A nanobody against RimM, edit by edit

The starting design was a nanobody (VHH) modelled against RimM, a 16S rRNA processing protein from Anaerococcus. Every structure and binding effect described here is a computed prediction, not a measurement.

Target sequence: MENKLVELLDKESSFAYGFLLYEDYEKILINNLDDQGRFDGYTLISKDLVQINEKSDFLKKLKIYNEYWKSISIGKSDSEVFKNEPDFYNIIKYAKDNRKIINIGKNLDYYELICGYVKEIGDNFAIIDAVDQNSGEIYDEFEIDIKKIKYIEVESIDNILLDFVNKQ

Starting nanobody sequence: QVQLQESGGGLVQAGGSLRLSCAASGTISDFIAIGWYRQAPGKERELVAGITSKGDTKYADSVKSRFTISRDNAKNTVYLQMNSLKPEDTAVYYCAAFKRRTRFRQYWGQGTQVTVSS

The two are predicted to dock like this:
Amino acid sequence: MENKLVELLDKESSFAYGFLLYEDYEKILINNLDDQGRFDGYTLISKDLVQINEKSDFLKKLKIYNEYWKSISIGKSDSEVFKNEPDFYNIIKYAKDNRKIINIGKNLDYYELICGYVKEIGDNFAIIDAVDQNSGEIYDEFEIDIKKIKYIEVESIDNILLDFVNKQ
Amino acid sequence: QVQLQESGGGLVQAGGSLRLSCAASGTISDFIAIGWYRQAPGKERELVAGITSKGDTKYADSVKSRFTISRDNAKNTVYLQMNSLKPEDTAVYYCAAFKRRTRFRQYWGQGTQVTVSS
Repeated sequence: MENKLVELLDKESSFAYGFLLYEDYEKILINNLDDQGRFDGYTLISKDLVQINEKSDFLKKLKIYNEYWKSISIGKSDSEVFKNEPDFYNIIKYAKDNRKIINIGKNLDYYELICGYVKEIGDNFAIIDAVDQNSGEIYDEFEIDIKKIKYIEVESIDNILLDFVNKQ
Repeated sequence: QVQLQESGGGLVQAGGSLRLSCAASGTISDFIAIGWYRQAPGKERELVAGITSKGDTKYADSVKSRFTISRDNAKNTVYLQMNSLKPEDTAVYYCAAFKRRTRFRQYWGQGTQVTVSS
């Protein structure tokens, strides 16, 4: 059975789109696509932040694009990394253990979103070394309350490349 | 690559005014929003004011009615007018720009010091 392709709307504006991997009462996990239909990491998000749209001309086009990339063997998906029930704690811990840059926040207010490395994780908190997405430099350190987190993105192409540059 | 350059900081007496500028490389209309943040020693960086590409503004409660954010698309610049300054406004002020293509990208400037003496 193929996973559904969905679009997540933040107040009528498209926020994200990708294949639906997991859904419960509170949250959804998608395998993101970029606007050219390539796989672009994963988003776990609380359902109260978004509306789910399953049908649009944009999604139809995006599916055709994704089929093209698969047909030429570009853009592999290792989605089994989240085969257990996903939650915000587990994704934060995965990012710490694998040294992945994340985007994380308690809402979709772009003024409040944090991009960075997970420096430390405890039962109810995480410490994030916030990274400037232009330079790759760590500019601040934030303590977050994991219970308040409603959005996390991991393994986006942009953040993979940012981390790759940082390690050169 | 996005580059942001803050200017206009300095030393000012309490009750005085300053105008900060954030000049961007590239076109500021490509960003969904630009915000001003500040960070005092030992504190987390906090939002002061933001302005969207549509002109919608947002302000921290501590600066409402005293600060005004504005944009000039022709000059690729966002301004923060700071009036009635208080010693507690002392901080390094940073501008940040935000893009949305599929999700979020944020970019920071290097910061400009504002010091308000009593």

Residues are numbered sequentially along each chain, without an antibody scheme, and all edits are in the binder.

The nanobody gathered around two helical tyrosines of the target, Y110 and Y111, using I32 and A33 of CDR1, I51 and K58 of CDR2, F98 of CDR3, and framework residues Y37 and L47. Further along CDR3, R100 paired with target D10, R103 paired with target D40 and E153, and F104 lay against target F15, Y110 and L113. Binder R105, Q106 and Y107 followed the target loop bearing Q133 and N134. Framework residues Q39, E44, R45 and W108 extended the interface onto the target strand around Y139 and D140. This design was the first incumbent, meaning the best so far, on which new edits were made.

1. F98I/R105K, both in CDR3, was inferior to the incumbent by the score. F98 had rested against target Y110 and Y111, and R105 against target Q133. The variant could not be placed with confidence, so its contacts were unknown. Isoleucine may have been a poor substitute for a flat ring beside two tyrosines.

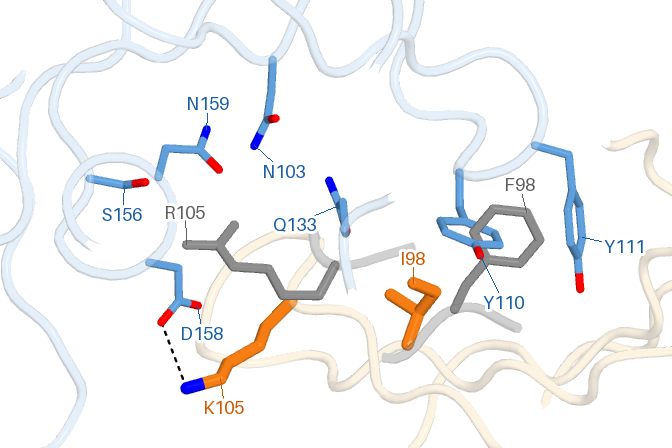
F98I/R105K near target Y110, Y111, Q133 and D158, with old side chains gray, new ones orange and target residues blue. Only one of the repeated predictions is pictured each time, with dashes for its possible hydrogen bonds; the text goes by what most predictions agree on, which may be fewer bonds.

2. I34V/G35R changed neighbouring CDR1 residues and was far inferior by the score. Both original residues had only grazed target Y111, and no reliable binding pose emerged after the change. A long, charged arginine may not have fitted where glycine had needed almost no room.

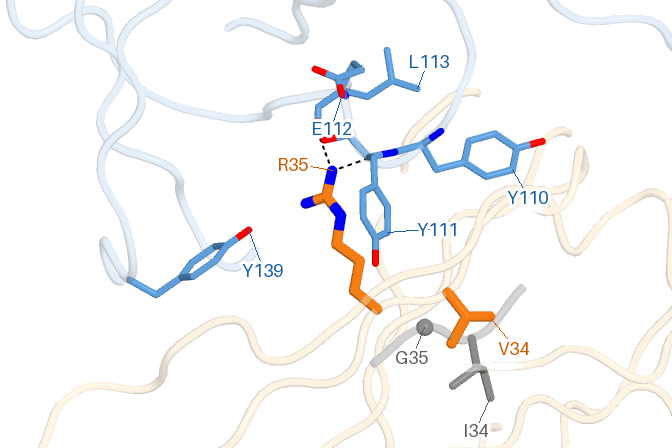
I34V/G35R beside target Y110, Y111 and E112.

3. With A33I in CDR1 and R105S in CDR3, the design scored as inferior. The small A33 had sat against target Y110 and Y111, while R105 had touched target Q133. The new complex was uncertain, leaving crowding of the tyrosines by a branched side chain as only a possibility.

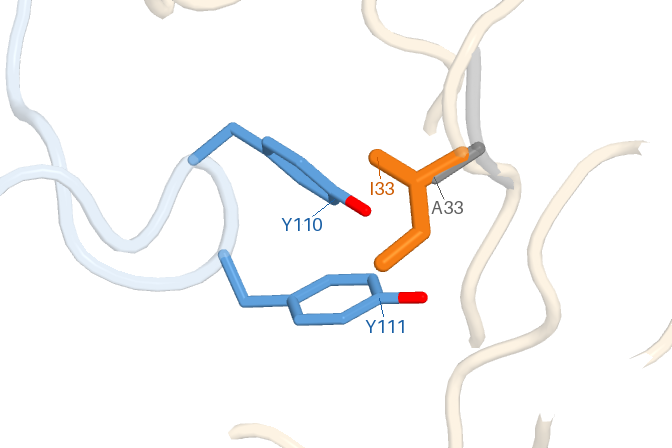
A33I near target Y110 and Y111, with the variant laid onto the earlier design's pose.

4. The CDR3 pair F98I/R103L proved inferior by the score. It removed both the ring beside target Y110 and Y111 and the arginine that formed salt bridges with target D40 and E153. No dependable pose was found, but leucine cannot pair with acids, so either loss could have mattered.

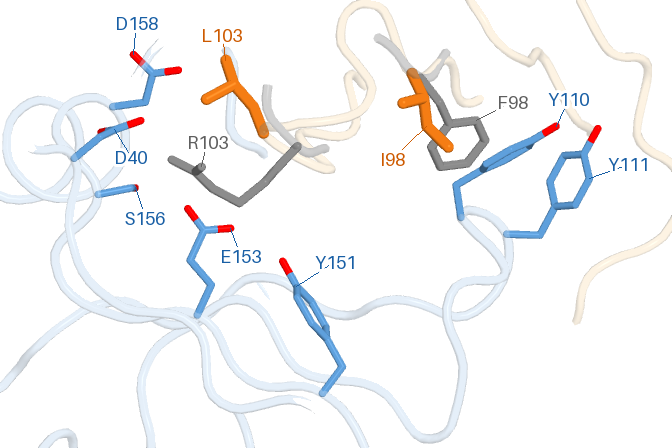
F98I/R103L overlaid on the earlier design's pose, with target D40, Y110, Y111 and E153.

5. R103L/Y107A, also in CDR3, gave a design inferior to the incumbent. The charge facing target D40 and E153 was removed, along with the ring that had leaned on target N134, and the variant's placement was unresolved. Sharing R103L with the previous design cast suspicion on that edit without isolating it.

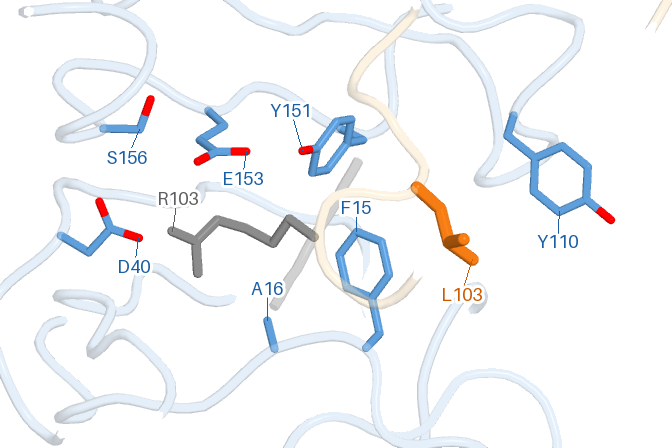
R103L superimposed on the earlier design's pose, among target F15, D40 and E153.

6. I51R in CDR2 and F98W in CDR3 left the score about level, and the incumbent stayed. Position 51 kept its hydrogen bond to target Y111, made through the binder's backbone and thus available to either residue. W98 still lay against target Y110 and Y111 and added a hydrogen bond to the backbone of the former. A larger aromatic seemed tolerated here, although the extra bond came with no net gain.

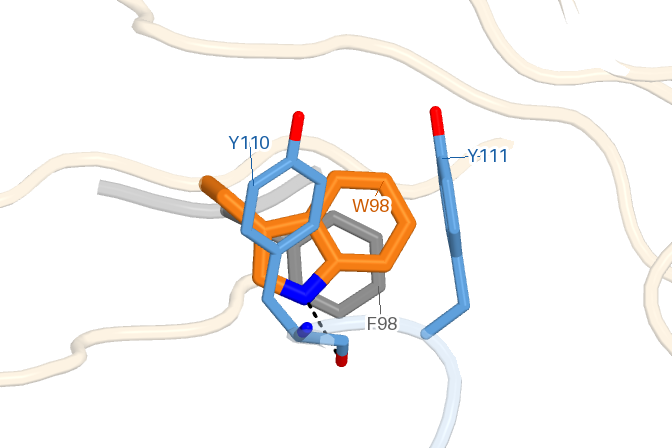
F98W beside target Y110 and Y111.

7. Q106R/Y107W, at the end of CDR3, was superior by the score and became the incumbent. R106 kept the hydrogen bond from its own backbone to target Q133 and, in place of packing on that residue, formed hydrogen bonds to target Y139 and the backbone of target L113. W107 rested on target N134 as the tyrosine had. Elsewhere, binder V2 lost its bond to target N134, and binder T102 left target D34. Arginine's long reach and hydrogen-bond donors plausibly explained the gain, though tryptophan may have contributed.

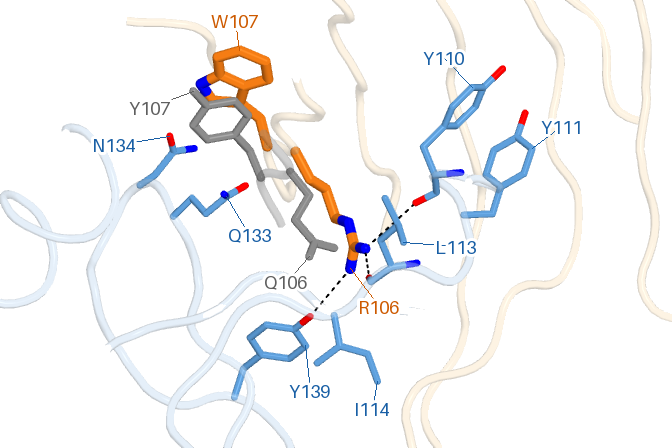
Q106R/Y107W with target L113, Q133, N134 and Y139.

8. R101M/R106S, within CDR3, was far inferior to the new incumbent by the score. R101 had merely brushed target S14 and F15, whereas R106 had linked target L113, Q133 and Y139. The prediction settled on no trustworthy arrangement. Serine was probably too short to replace the arginine, and the pair also removed positive charge near an acidic surface.

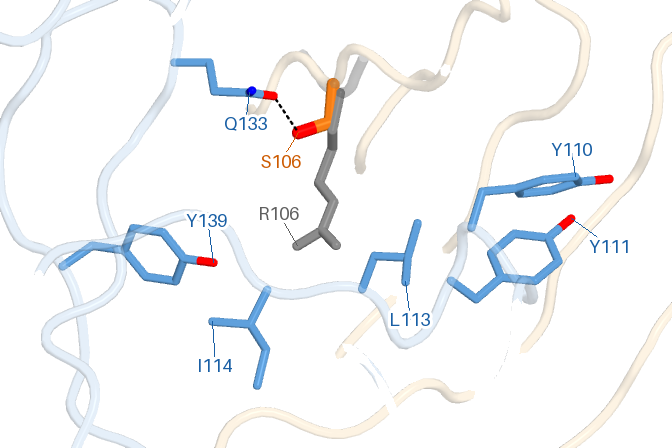
R106S near target L113, Q133 and Y139.

9. Combining I51L in CDR2 with R105E in CDR3 made the design inferior by the score. L51 preserved the backbone hydrogen bond to target Y111. In the incumbent, R105 formed a salt bridge with target D158, and E105 put a negative charge beside that same acid. Repulsion was the likeliest explanation.

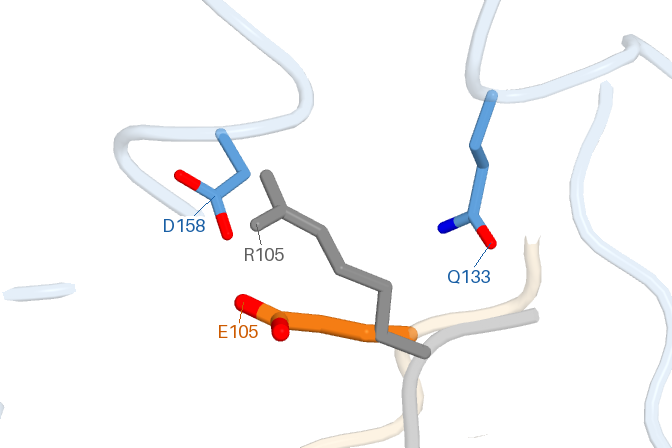
R105E beside target Q133 and D158.

10. T52V/F104L, in CDR2 and CDR3, scored as far inferior. T52 had made only glancing contact with target Y110 and Y111, while F104 had nestled among target N103, Y110 and L113. The new contacts could not be established, but leucine may have filled that space less well than the broad phenyl ring.

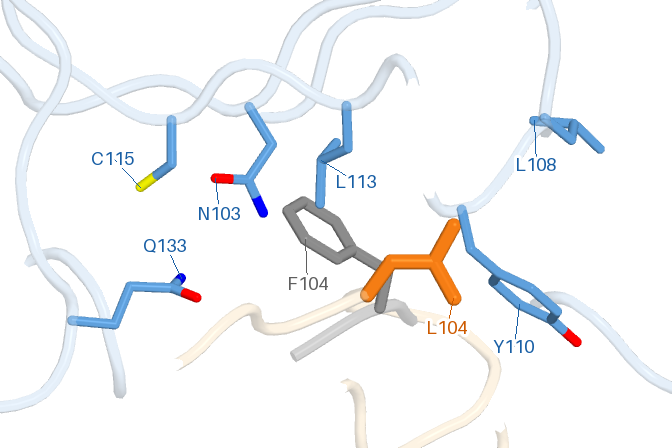
F104L among target N103, Y110, L113 and C115.

11. The design carrying G35L in CDR1 and T52I in CDR2 was far inferior by the score. G35 had scarcely reached target Y111, and T52 had lain at the fringe of target Y110 and Y111. No convincing pose resulted. As in the earlier pairs involving these positions, sparse contact did not guarantee freedom to change, perhaps because the residues helped shape the nanobody itself.

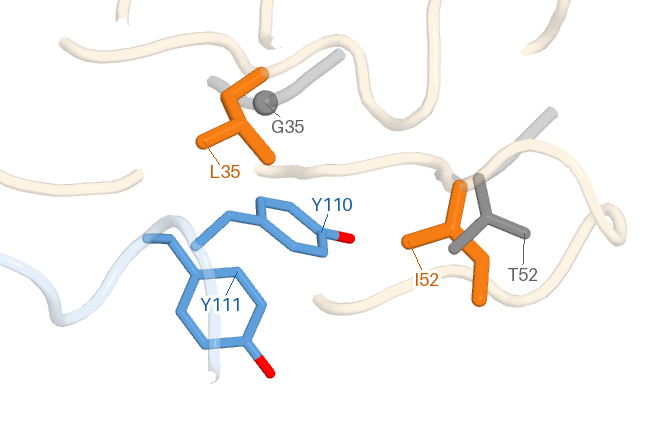
G35L/T52I near target Y110 and Y111.

12. A33M in CDR1, joined to R103N in CDR3, came out far inferior to the incumbent. Methionine added bulk where alanine had met target Y110 and Y111. Asparagine, though polar, lacked the length and charge with which R103 had engaged target D40 and E153. Either could have been responsible, and the modelled complex was too uncertain to distinguish them.

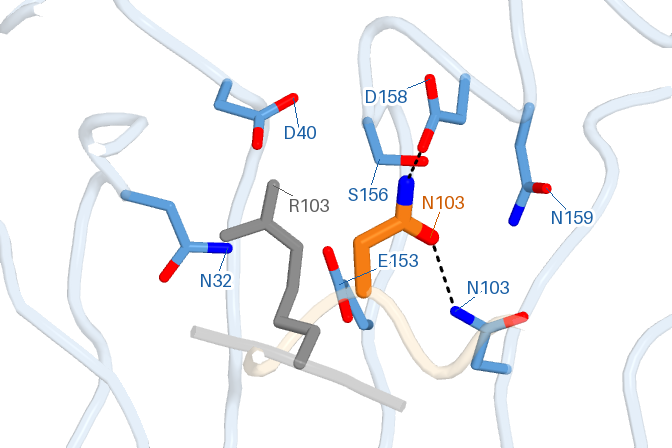
R103N with target N32, D40 and E153.

13. A33R/F104M, spanning CDR1 and CDR3, was far inferior by the score. Yet R33 still touched target Y110 and Y111, and M104 retained the packing against target N103, Y110 and L113 while its backbone gained a hydrogen bond to target Q133. The visible loss lay elsewhere, in the bond from binder R106 to target Y139. The edits may have disturbed their neighbours, but their own contacts did not explain so large a drop.

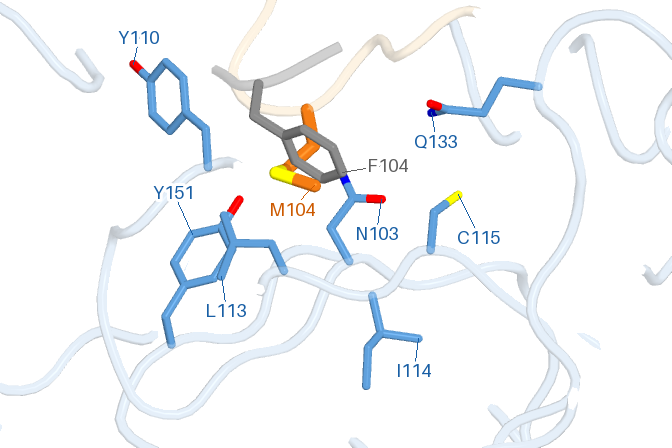
F104M among target N103, Y110, L113 and Q133.

14. T102V/R105K, both in CDR3, was far superior by the score and was carried forward as the incumbent. T102 had touched target Y17, and V102 lay against both F15 and Y17 of the target. Replacing a hydroxyl with a methyl group plausibly suited these aromatic strand residues. K105 gave up the salt bridge to target D158 and hardly met the target, but binder R100 now paired with that acid. Binder R101 also gained packing on target D10, and framework E44 a hydrogen bond to the backbone of target E143. The benefit may have come from this wider resettling, and neither edit could be credited alone.

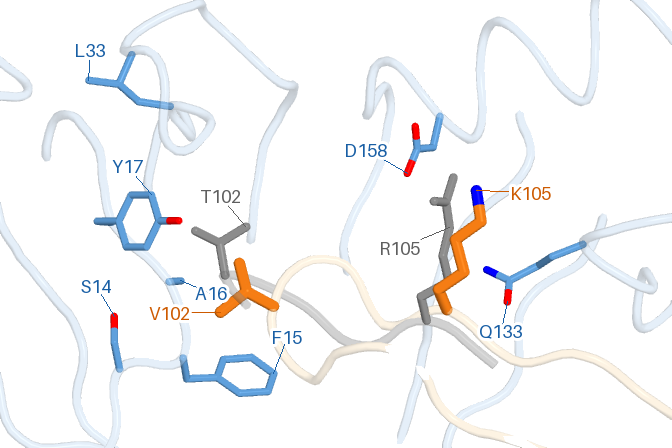
T102V/R105K with target F15, Y17, Q133 and D158.

15. The CDR3 edits V102H/R106Q were far inferior to this incumbent by the score. The larger, more polar H102 found no lasting contact where valine had met target F15 and Y17. Q106 held on to target Q133 but lacked the bonds to target L113 and Y139. Binder R100 switched from target D158 to D10, and the recent gains at binder E44 and R101 disappeared. New packing by binder R103 and F104 evidently did not compensate.

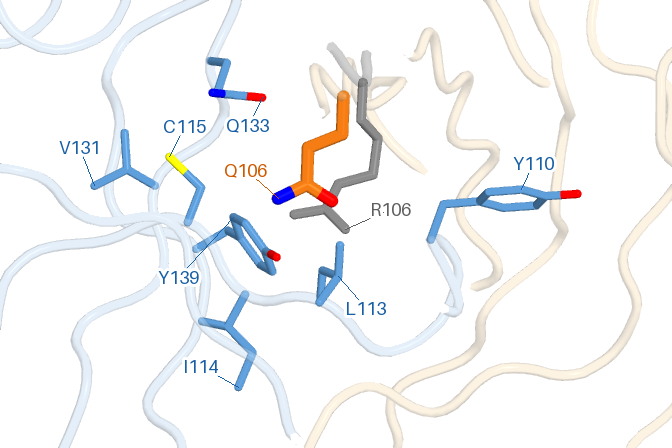
R106Q near target L113, Q133 and Y139.

16. A33L in CDR1 with F98V in CDR3 produced a design far inferior by the score. Both positions had pressed against target Y110 and Y111, and the variant could not be reliably positioned. Enlarging one residue apparently did not make up for shrinking the other, consistent with a preference for a small side chain at 33 and an aromatic one at 98.

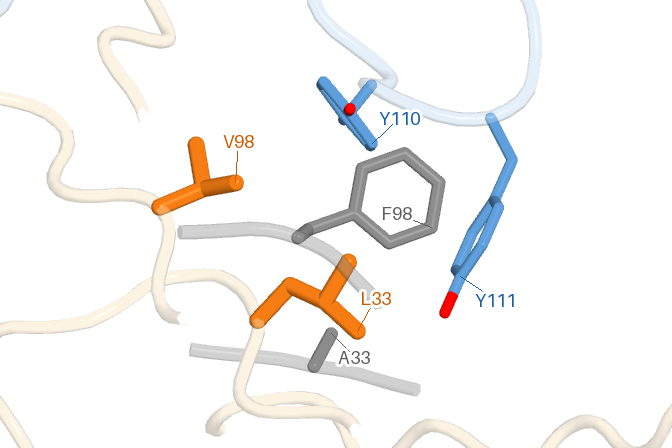
A33L/F98V beside target Y110 and Y111.

17. R100G/R106Q replaced two CDR3 arginines and scored as far inferior. G100 had no stable contact to replace the salt bridge with target D158, and Q106 again engaged only target Q133. Binder E44, R101 and R103 also lost contacts, with target E143, D10 and L33 respectively. Glycine's flexibility may have loosened the loop, adding to the direct losses.

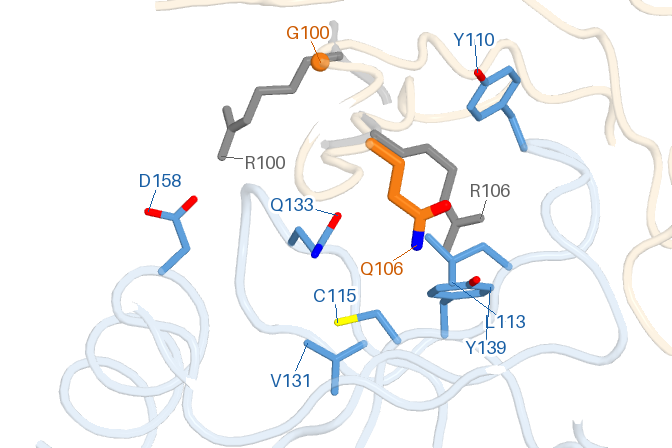
R100G/R106Q with target L113, Q133, Y139 and D158.

18. K105S/R106Q, adjacent in CDR3, was far inferior by the score. Position 105 only skimmed target Q133 and D158 before and after, whereas Q106 lost the bonds to target L113 and Y139. Binder R100 moved from target D158 to D10, and binder R101 lost its packing and salt bridge with the latter. Since the contacts at 105 changed so little, losing R106 was the more likely cause, though removing lysine's charge could also have mattered.

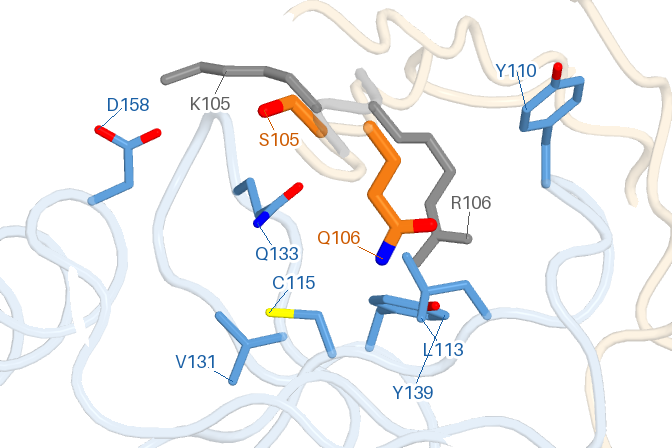
K105S/R106Q near target L113, Q133, Y139 and D158.

The best design overall was design 14, which carried T102V/R105K/Q106R/Y107W. It was far superior to the starting design by the score, and its interface was predicted with confidence.

Final nanobody sequence: QVQLQESGGGLVQAGGSLRLSCAASGTISDFIAIGWYRQAPGKERELVAGITSKGDTKYADSVKSRFTISRDNAKNTVYLQMNSLKPEDTAVYYCAAFKRRVRFKRWWGQGTQVTVSS

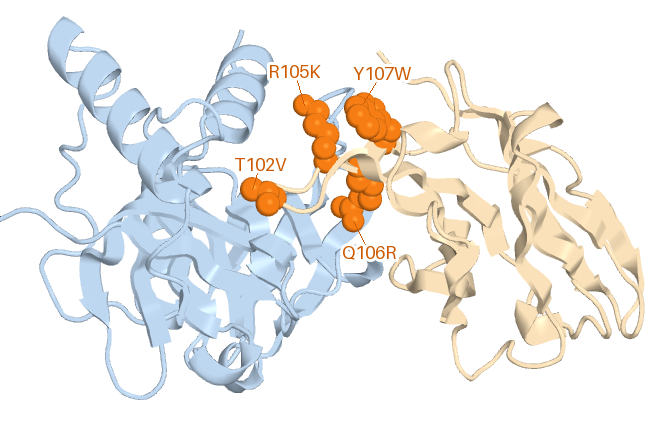
The whole final complex, with the target pale blue, the binder pale orange and the side chains of T102V/R105K/Q106R/Y107W as orange spheres.

Because the edits came in pairs, this target's preferences at single positions remained inferences. Around target Y110 and Y111, the predictions favored a close fit, with small binder residues at 33 and 35, threonine retained at 52, and an aromatic ring at 98. Position 51 bonded through its backbone and seemed less particular. Binder K58, paired with target D109 and E112, and the framework contacts of Y37, Q39, E44, R45, L47 and W108 also carried the interface, but were never varied.

In CDR3, the predictions favored arginines at 100, 101 and 103, facing target D158, D10, and D40 with E153, respectively. They also favored arginine at 106, long enough to link target Y139 with the backbone of target L113. Among these sat a compact nonpolar valine at 102 against target F15 and Y17, phenylalanine at 104 against target N103, L113 and C115, and an aromatic at 107 on target N134. Lysine served at 105 without a salt bridge. The changes to avoid, by these predictions, were added bulk at 33 or 35, loss of the rings at 98 or 104, an acid beside target D158, and shorter, neutral replacements for the arginines at 100, 101, 103 and 106.